# Substitutions in a minibinder against a Parcubacteria dipeptidase

A loop tryptophan marked the binding site on the target, a dipeptidase from the unclassified Parcubacteria group. It offered the starting design, a helical minibinder of 81 residues, both an aromatic surface and a hydrogen bond. All structures and binding effects described here came from computation, and none was measured.

Target sequence: MSSEILVKDYGERLVDVEAYCPLVWVKNPPQYLREGVAERLKVATENLIKERPDLTFCLNSGWRSAAKQEALFWEQFYLLERRNSAWVAERVMKEANKYVAPSSGLDVSGHLTGGALDLILAFVKTGRKVPMVSSSLTFQENAKTFQSKLSRHIREKRWLMFCVLAKVGFVNVEHEFWHWSFGDRVWAEKTGQSAIYGIIESLY

Starting binder sequence: MSEEEREKLREEAKDLIERDQAAEEADDEAAMEKIEKKEEDVLKRFMGEDFKDEVDRVADARGVDSEVLGASFIFNLAAED

In silico complex, binder last:
Amino acid sequence: MSSEILVKDYGERLVDVEAYCPLVWVKNPPQYLREGVAERLKVATENLIKERPDLTFCLNSGWRSAAKQEALFWEQFYLLERRNSAWVAERVMKEANKYVAPSSGLDVSGHLTGGALDLILAFVKTGRKVPMVSSSLTFQENAKTFQSKLSRHIREKRWLMFCVLAKVGFVNVEHEFWHWSFGDRVWAEKTGQSAIYGIIESLY
Amino acid sequence: MSEEEREKLREEAKDLIERDQAAEEADDEAAMEKIEKKEEDVLKRFMGEDFKDEVDRVADARGVDSEVLGASFIFNLAAED
């Protein structure tokens, strides 16, 4: 049984990121974050633009409802089952859990709290994604935040993003360069603090 | 698709990976963009006309953008069938 992290959630609201952070590109709007998380992202974006006026972030995923998280899990389950017809359901389940956290329990995704965000660098003017990966590497190699096999220019982009986000208090998941947290369980574990964001079941 | 068509696509993917590595080392963003478009064409021919929908579904499930997954699909095609 995993250790319990105390959650002291004072009810900070979710905000529409496209409205709150007008310089951030948002995939599949609307997307939502806890207000304090959106404010940190806004500050990080302002700092990024001061250093690189041509760059911003694209938010690929913020808050997810339990229903959305469940749908993501079963989508991955069925993709794996279809491609691995010899696997029994238990094995498909274990493999799906490697990609998508369950919608409930102690290992629930921080995206349900509004404290987790998936980010990549994008060009301010167009929203095109900055090249941050290489087709010469596996998924796991590309996912690792500090992958030495990447070209110098890609590593510099990874480092730029890391520094800008860490400076405003976000913590990174080292095996997923795009995944950042504040106030959720991941953040609490890495900082030794109590979590400040619990699960939000729905917008209303 | 035939084995001959798959082998042709694998060889195209290997060539694109090599050219992309050279473009990355040279910091040639225009070349990288052209290579990315050709990689999309390879994926369309390999996965079919709905490849973008499939890549997007997997990307949403994993919380990554489609370019990260597109790169891994090219890698897997070049490395094995």

Binder helices 1 and 2 initially met the target around Arg128 to Ser136. The loop before helix 4 lay against target Trp178, and helix 4 covered target Phe139. Each step altered the template, meaning the best binder design up to that point, and was compared with it.

## Glutamate 24 to lysine, aspartate 27 to proline

Changing glutamate 24 to lysine and aspartate 27 to proline gave a poorer predicted binder. In helix 1, Glu24 had hydrogen-bonded to target Ser134, whereas lysine bonded to the target's Val133 backbone and, through its own backbone, to Ser151. Loop residue 27 still rested on target His153. Removing two acids near a basic target helix may have been costly, but neither substitution was tested alone.

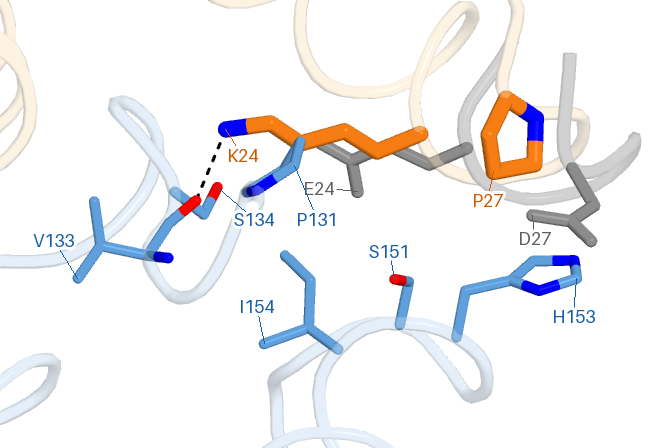
Glutamate 24 to lysine and aspartate 27 to proline, with old side chains in gray, new ones in orange and target residues, including Ser134 and His153, in blue. Dashes in these pictures mark polar contacts in a single prediction; the text goes by what most predictions agree on, which may be fewer bonds.

## Glutamate 25 to leucine, serine 72 to proline

The variant with glutamate 25 to leucine and serine 72 to proline came out far behind in the prediction. Glu25 in helix 1 had only grazed target His153, while Ser72 in helix 4 had contacted target Phe139. The variant could not be placed reliably on the target. Proline lacks a backbone amide hydrogen and may have disrupted helix 4, although the leucine could also have contributed.

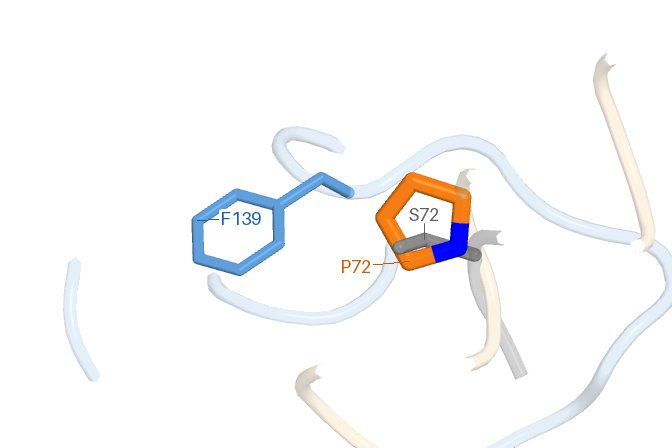
Serine 72 to proline beside target Phe139, with the variant laid onto the template's pose.

## Alanine 61 to asparagine, isoleucine 74 to serine

Together, alanine 61 to asparagine and isoleucine 74 to serine made a much poorer predicted binder. Ala61 in helix 3 had lightly touched target Leu72, Gln76, Tyr99 and Val100, and Ile74 in helix 4 had leaned on target Ser135. No dependable complex emerged. Crowding at position 61 or lost nonpolar bulk at 74 could have been responsible.

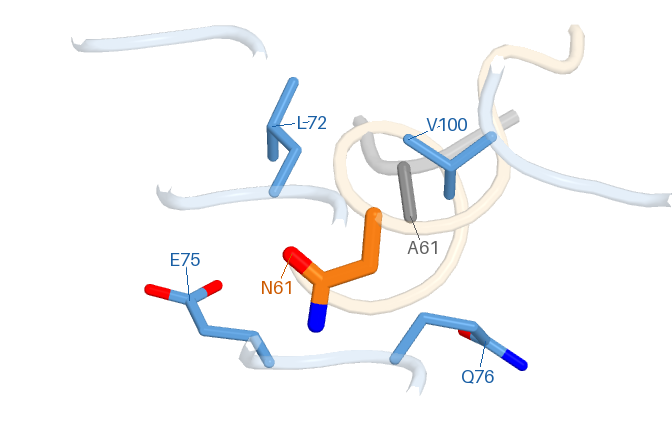
Alanine 61 to asparagine near target Leu72, Glu75, Gln76 and Val100.

## Glutamate 33 to methionine

Substituting glutamate 33 to methionine left the prediction about level, and the template was kept. This helix 2 residue still lay against target Arg128 but lost its salt bridge, suggesting that nonpolar contact could roughly replace the charge pair.

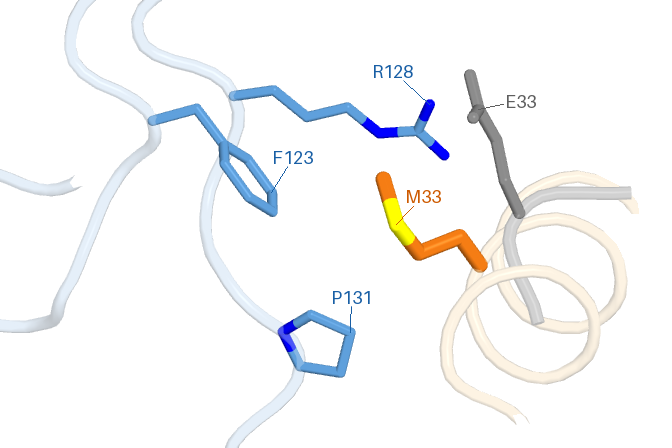
Glutamate 33 to methionine beside target Phe123, Arg128 and Pro131.

## Glutamate 33 to leucine, leucine 69 to phenylalanine

With glutamate 33 to leucine and leucine 69 to phenylalanine, the design came out behind in the prediction. Residue 33 left target Arg128 for Pro131. In helix 4, Leu69 had brushed target Phe139, but phenylalanine found no consistent partner. Binder Val64 also lost contact with target Trp178. These losses apparently outweighed gains such as a salt bridge from binder Glu29 to target Lys157.

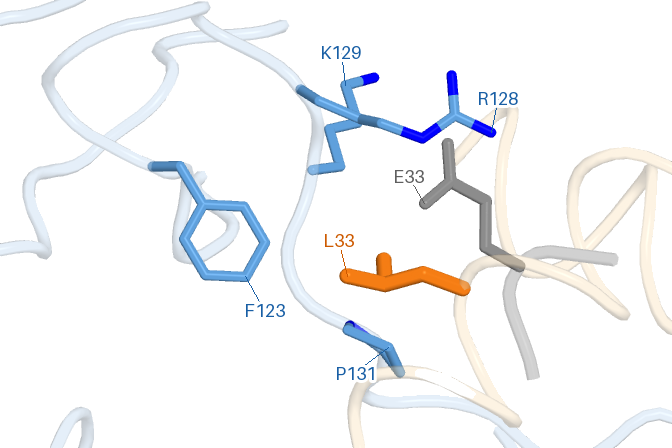
Glutamate 33 to leucine near target Phe123, Arg128, Lys129 and Pro131.

## Aspartate 65 to glutamate, glutamate 67 to arginine

Changing aspartate 65 to glutamate and glutamate 67 to arginine produced a better predicted binder, which became the template. Longer by a methylene, loop residue 65 kept its contact with target Lys129 and also reached Ile120. Residue 67 in helix 4 left Lys129 and only skimmed target Val133 and Ser135. Binder Asp20 gained a hydrogen bond to that serine. The reach of Glu65 was a plausible cause, though this step did not isolate it.

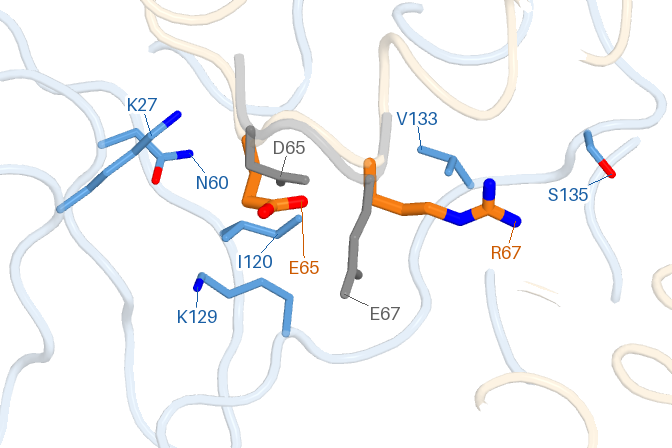
Aspartate 65 to glutamate and glutamate 67 to arginine near target Ile120, Lys129, Val133 and Ser135.

## Arginine 62 to alanine

The single substitution of arginine 62 to alanine fell far behind in the prediction. At the end of helix 3, Arg62 had lain against target Tyr99 and Phe139, and without it no credible binding arrangement was found. Arginine's long chain and flat, charged tip suit aromatic surfaces, which alanine was probably too short to reach.

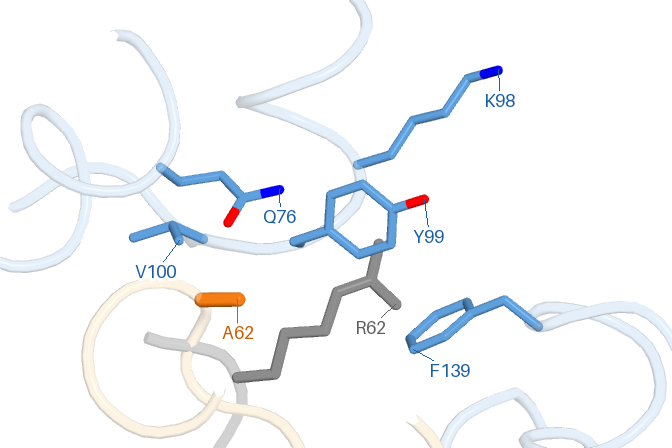
Arginine 62 to alanine near target Tyr99, Val100 and Phe139.

## Valine 64 to threonine, leucine 69 to methionine

Combining valine 64 to threonine with leucine 69 to methionine yielded a far poorer predicted binder. Loop residue 64 still met target Trp178 and residue 69 still met target Phe139, although binder Asp27 traded a salt bridge with target Lys157 for a hydrogen bond to His153. A hydroxyl may have suited the aromatic patch badly, but the contacts did not explain so large a decline.

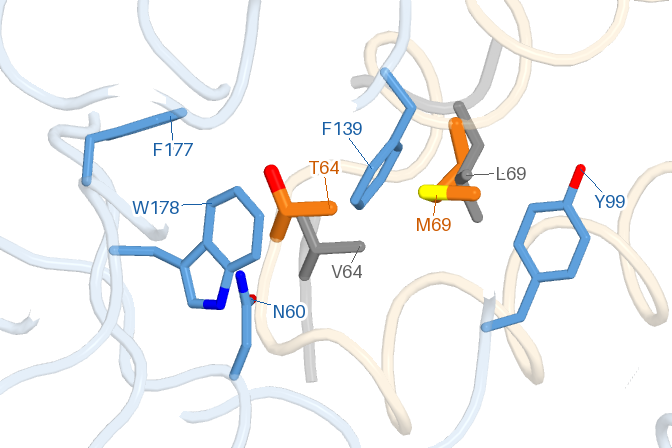
Valine 64 to threonine and leucine 69 to methionine near target Phe139, Phe177 and Trp178.

## Glutamate 33 to glutamine, glutamate 39 to phenylalanine

The pairing of glutamate 33 to glutamine and glutamate 39 to phenylalanine came out far behind in the prediction. These helix 2 acids had formed a salt bridge with target Arg128 and a hydrogen bond with target Ser135, respectively. The variant's position on the target was uncertain. Since residue 33 had already tolerated losing its charge, the bulky ring at 39 was the likelier, though unproven, cause.

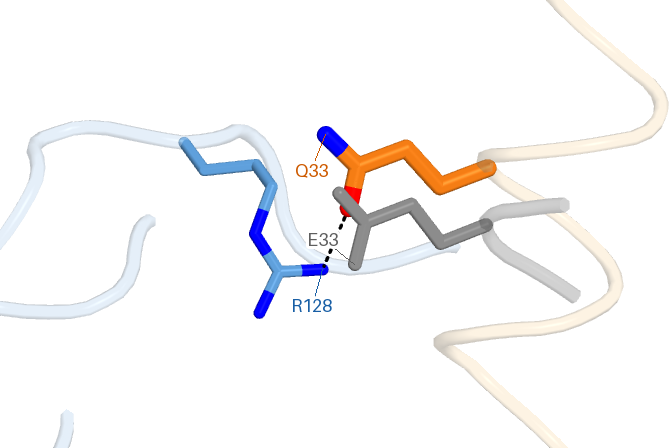
Glutamate 33 to glutamine beside target Arg128.

## Glutamate 33 to methionine alongside Glu65 and Arg67

On the template containing Glu65 and Arg67, glutamate 33 to methionine came out ahead in the prediction and was carried forward. In place of the salt bridge, the flexible nonpolar side chain settled against target Phe123, Arg128 and Pro131, while its backbone hydrogen-bonded to Arg128. Binder Asp56 also gained a salt bridge with target Lys27. Methionine had previously reached only Arg128, so its benefit appeared to depend on a background that let it cover the wider patch.

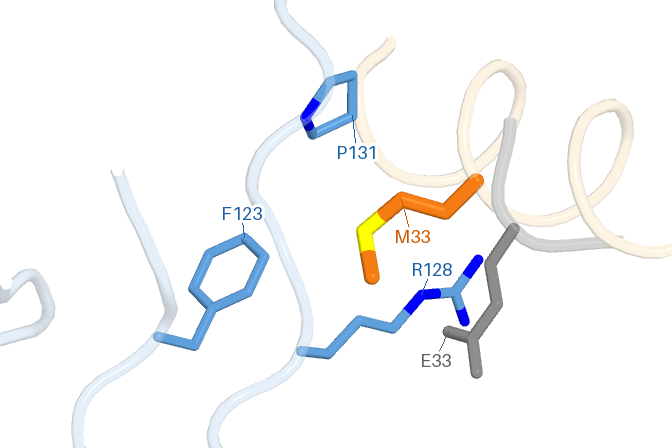
Glutamate 33 to methionine with target Phe123, Arg128 and Pro131.

## Methionine 47 to glutamine

Changing methionine 47 to glutamine gave a much poorer predicted binder. Met47 in helix 2 had no persistent target contact, yet the variant lacked a reliable bound position. Interface contacts did not explain this; the methionine may have supported the binder's own fold.

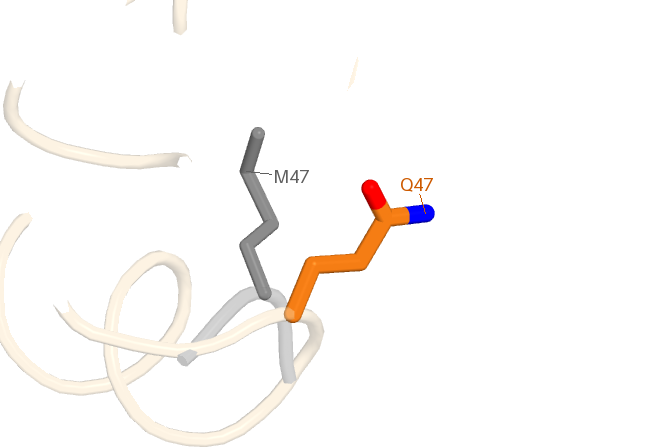
Methionine 47 to glutamine, laid onto the template's pose, with no target residue close enough to draw.

## Methionine 33 to glycine, arginine 57 to asparagine

The step joining methionine 33 to glycine with arginine 57 to asparagine ended far behind in the prediction. Glycine gave up the contacts with target Phe123, Arg128 and Pro131, and residue 57 in helix 3 lost its faint touch on target Glu75 and Leu79. Binder Glu29 also lost its hydrogen bond to target His153. Glycine plausibly both uncovered the patch and loosened helix 2, but its effect was not separated from the asparagine's.

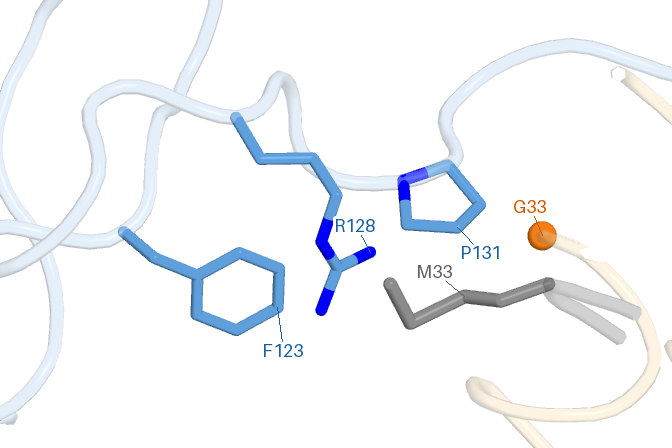
Methionine 33 to glycine near target Phe123, Arg128 and Pro131.

## Glutamate 29 to aspartate, arginine 67 to aspartate

Substituting glutamate 29 to aspartate and arginine 67 to aspartate made a better predicted binder, and both entered the template. In helix 2, the shorter Asp29 preserved the contact with target Pro131, the hydrogen bond to His153 and the salt bridge with Lys157. Residue 67, which in the template had lain on target Lys129, moved to Val133. Binder Glu24 gained a hydrogen bond to target Ser151. Removing a positive charge beside Lys129 may have helped, although Arg67 had itself arrived in a favorable pair.

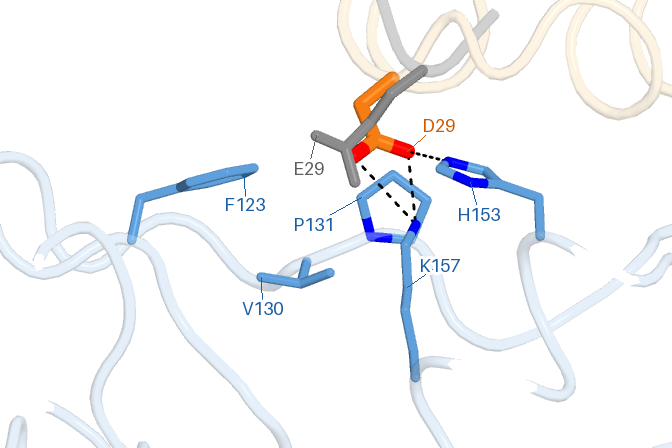
Glutamate 29 to aspartate near target Pro131, His153 and Lys157.

## Leucine 69 to phenylalanine

On its own, leucine 69 to phenylalanine came out behind in the prediction. Both side chains contacted target Phe139, but the salt bridge between binder Asp56 and target Lys27 disappeared. The larger ring gained no partner and may have shifted the binder.

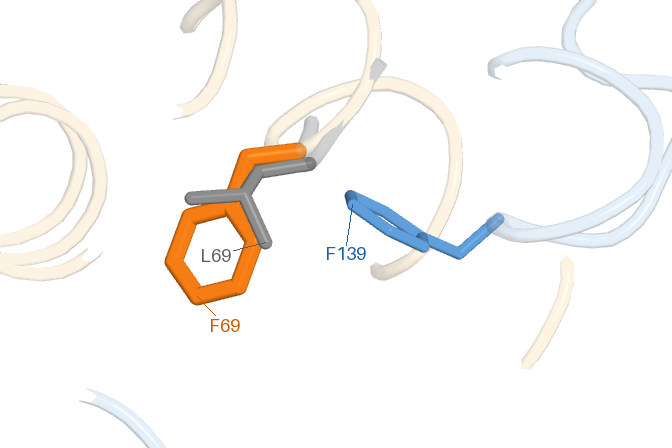
Leucine 69 to phenylalanine beside target Phe139.

## Aspartate 20 to arginine, glutamate 25 to aspartate

With aspartate 20 to arginine and glutamate 25 to aspartate, predicted binding was essentially unchanged, and neither was retained. In helix 1, Asp20 had grazed target Ser134 and Ser135, whereas arginine hydrogen-bonded to the target's Val133 backbone. Residue 25 had no lasting contact in either form. Binder Glu24 lost its hydrogen bond to target Ser134, so gains and losses may have cancelled.

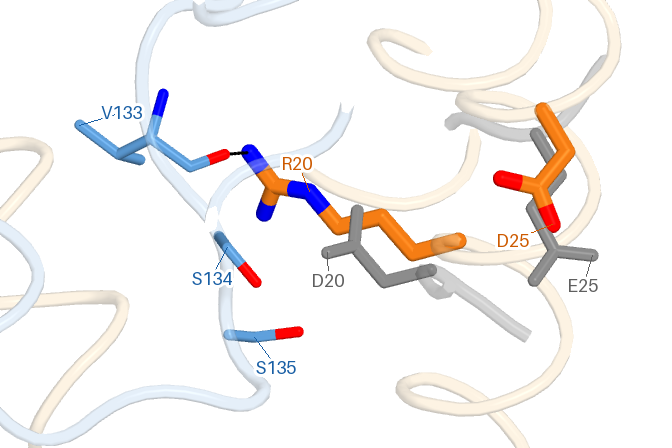
Aspartate 20 to arginine and glutamate 25 to aspartate, with target Val133, Ser134 and Ser135.

## The resulting design and the site's preferences

The best design carried glutamate 29 to aspartate, glutamate 33 to methionine, aspartate 65 to glutamate and glutamate 67 to aspartate. It was a far better predicted binder than the start, with a confidently modelled interface.

Final binder sequence: MSEEEREKLREEAKDLIERDQAAEEADDDAAMMKIEKKEEDVLKRFMGEDFKDEVDRVADARGVESDVLGASFIFNLAAED

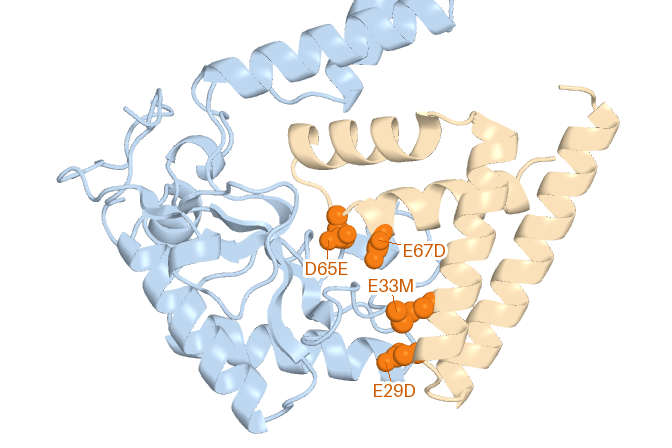
The whole final complex, with the target in pale blue, the binder in pale orange and side chains that differ from the start as orange spheres.

The predictions favored compact side chains over the target's Phe139, Phe177 and Trp178, supplied by binder Val64, Val68, Leu69 and Ser72, with the Gly63 backbone bonded to Trp178. Single substitutions supported arginine at 62 against target Tyr99, leucine over phenylalanine at 69, methionine at 47 and, in a suitable background, methionine at 33 against target Phe123, Arg128 and Pro131.

Around these contacts, the favored design paired binder acids with target bases: Asp27 with Arg152, Asp29 with Lys157, Glu54 with Arg83, Asp56 with Lys27 and Glu65 with Lys129. Binder Glu24 and Glu39 hydrogen-bonded to target loop serines. On the weaker evidence of paired substitutions, the predictions disfavored proline or glycine within the contacting helices, polar replacements at 61, 64 and 74, and loss of the acids at 24, 27 and 39.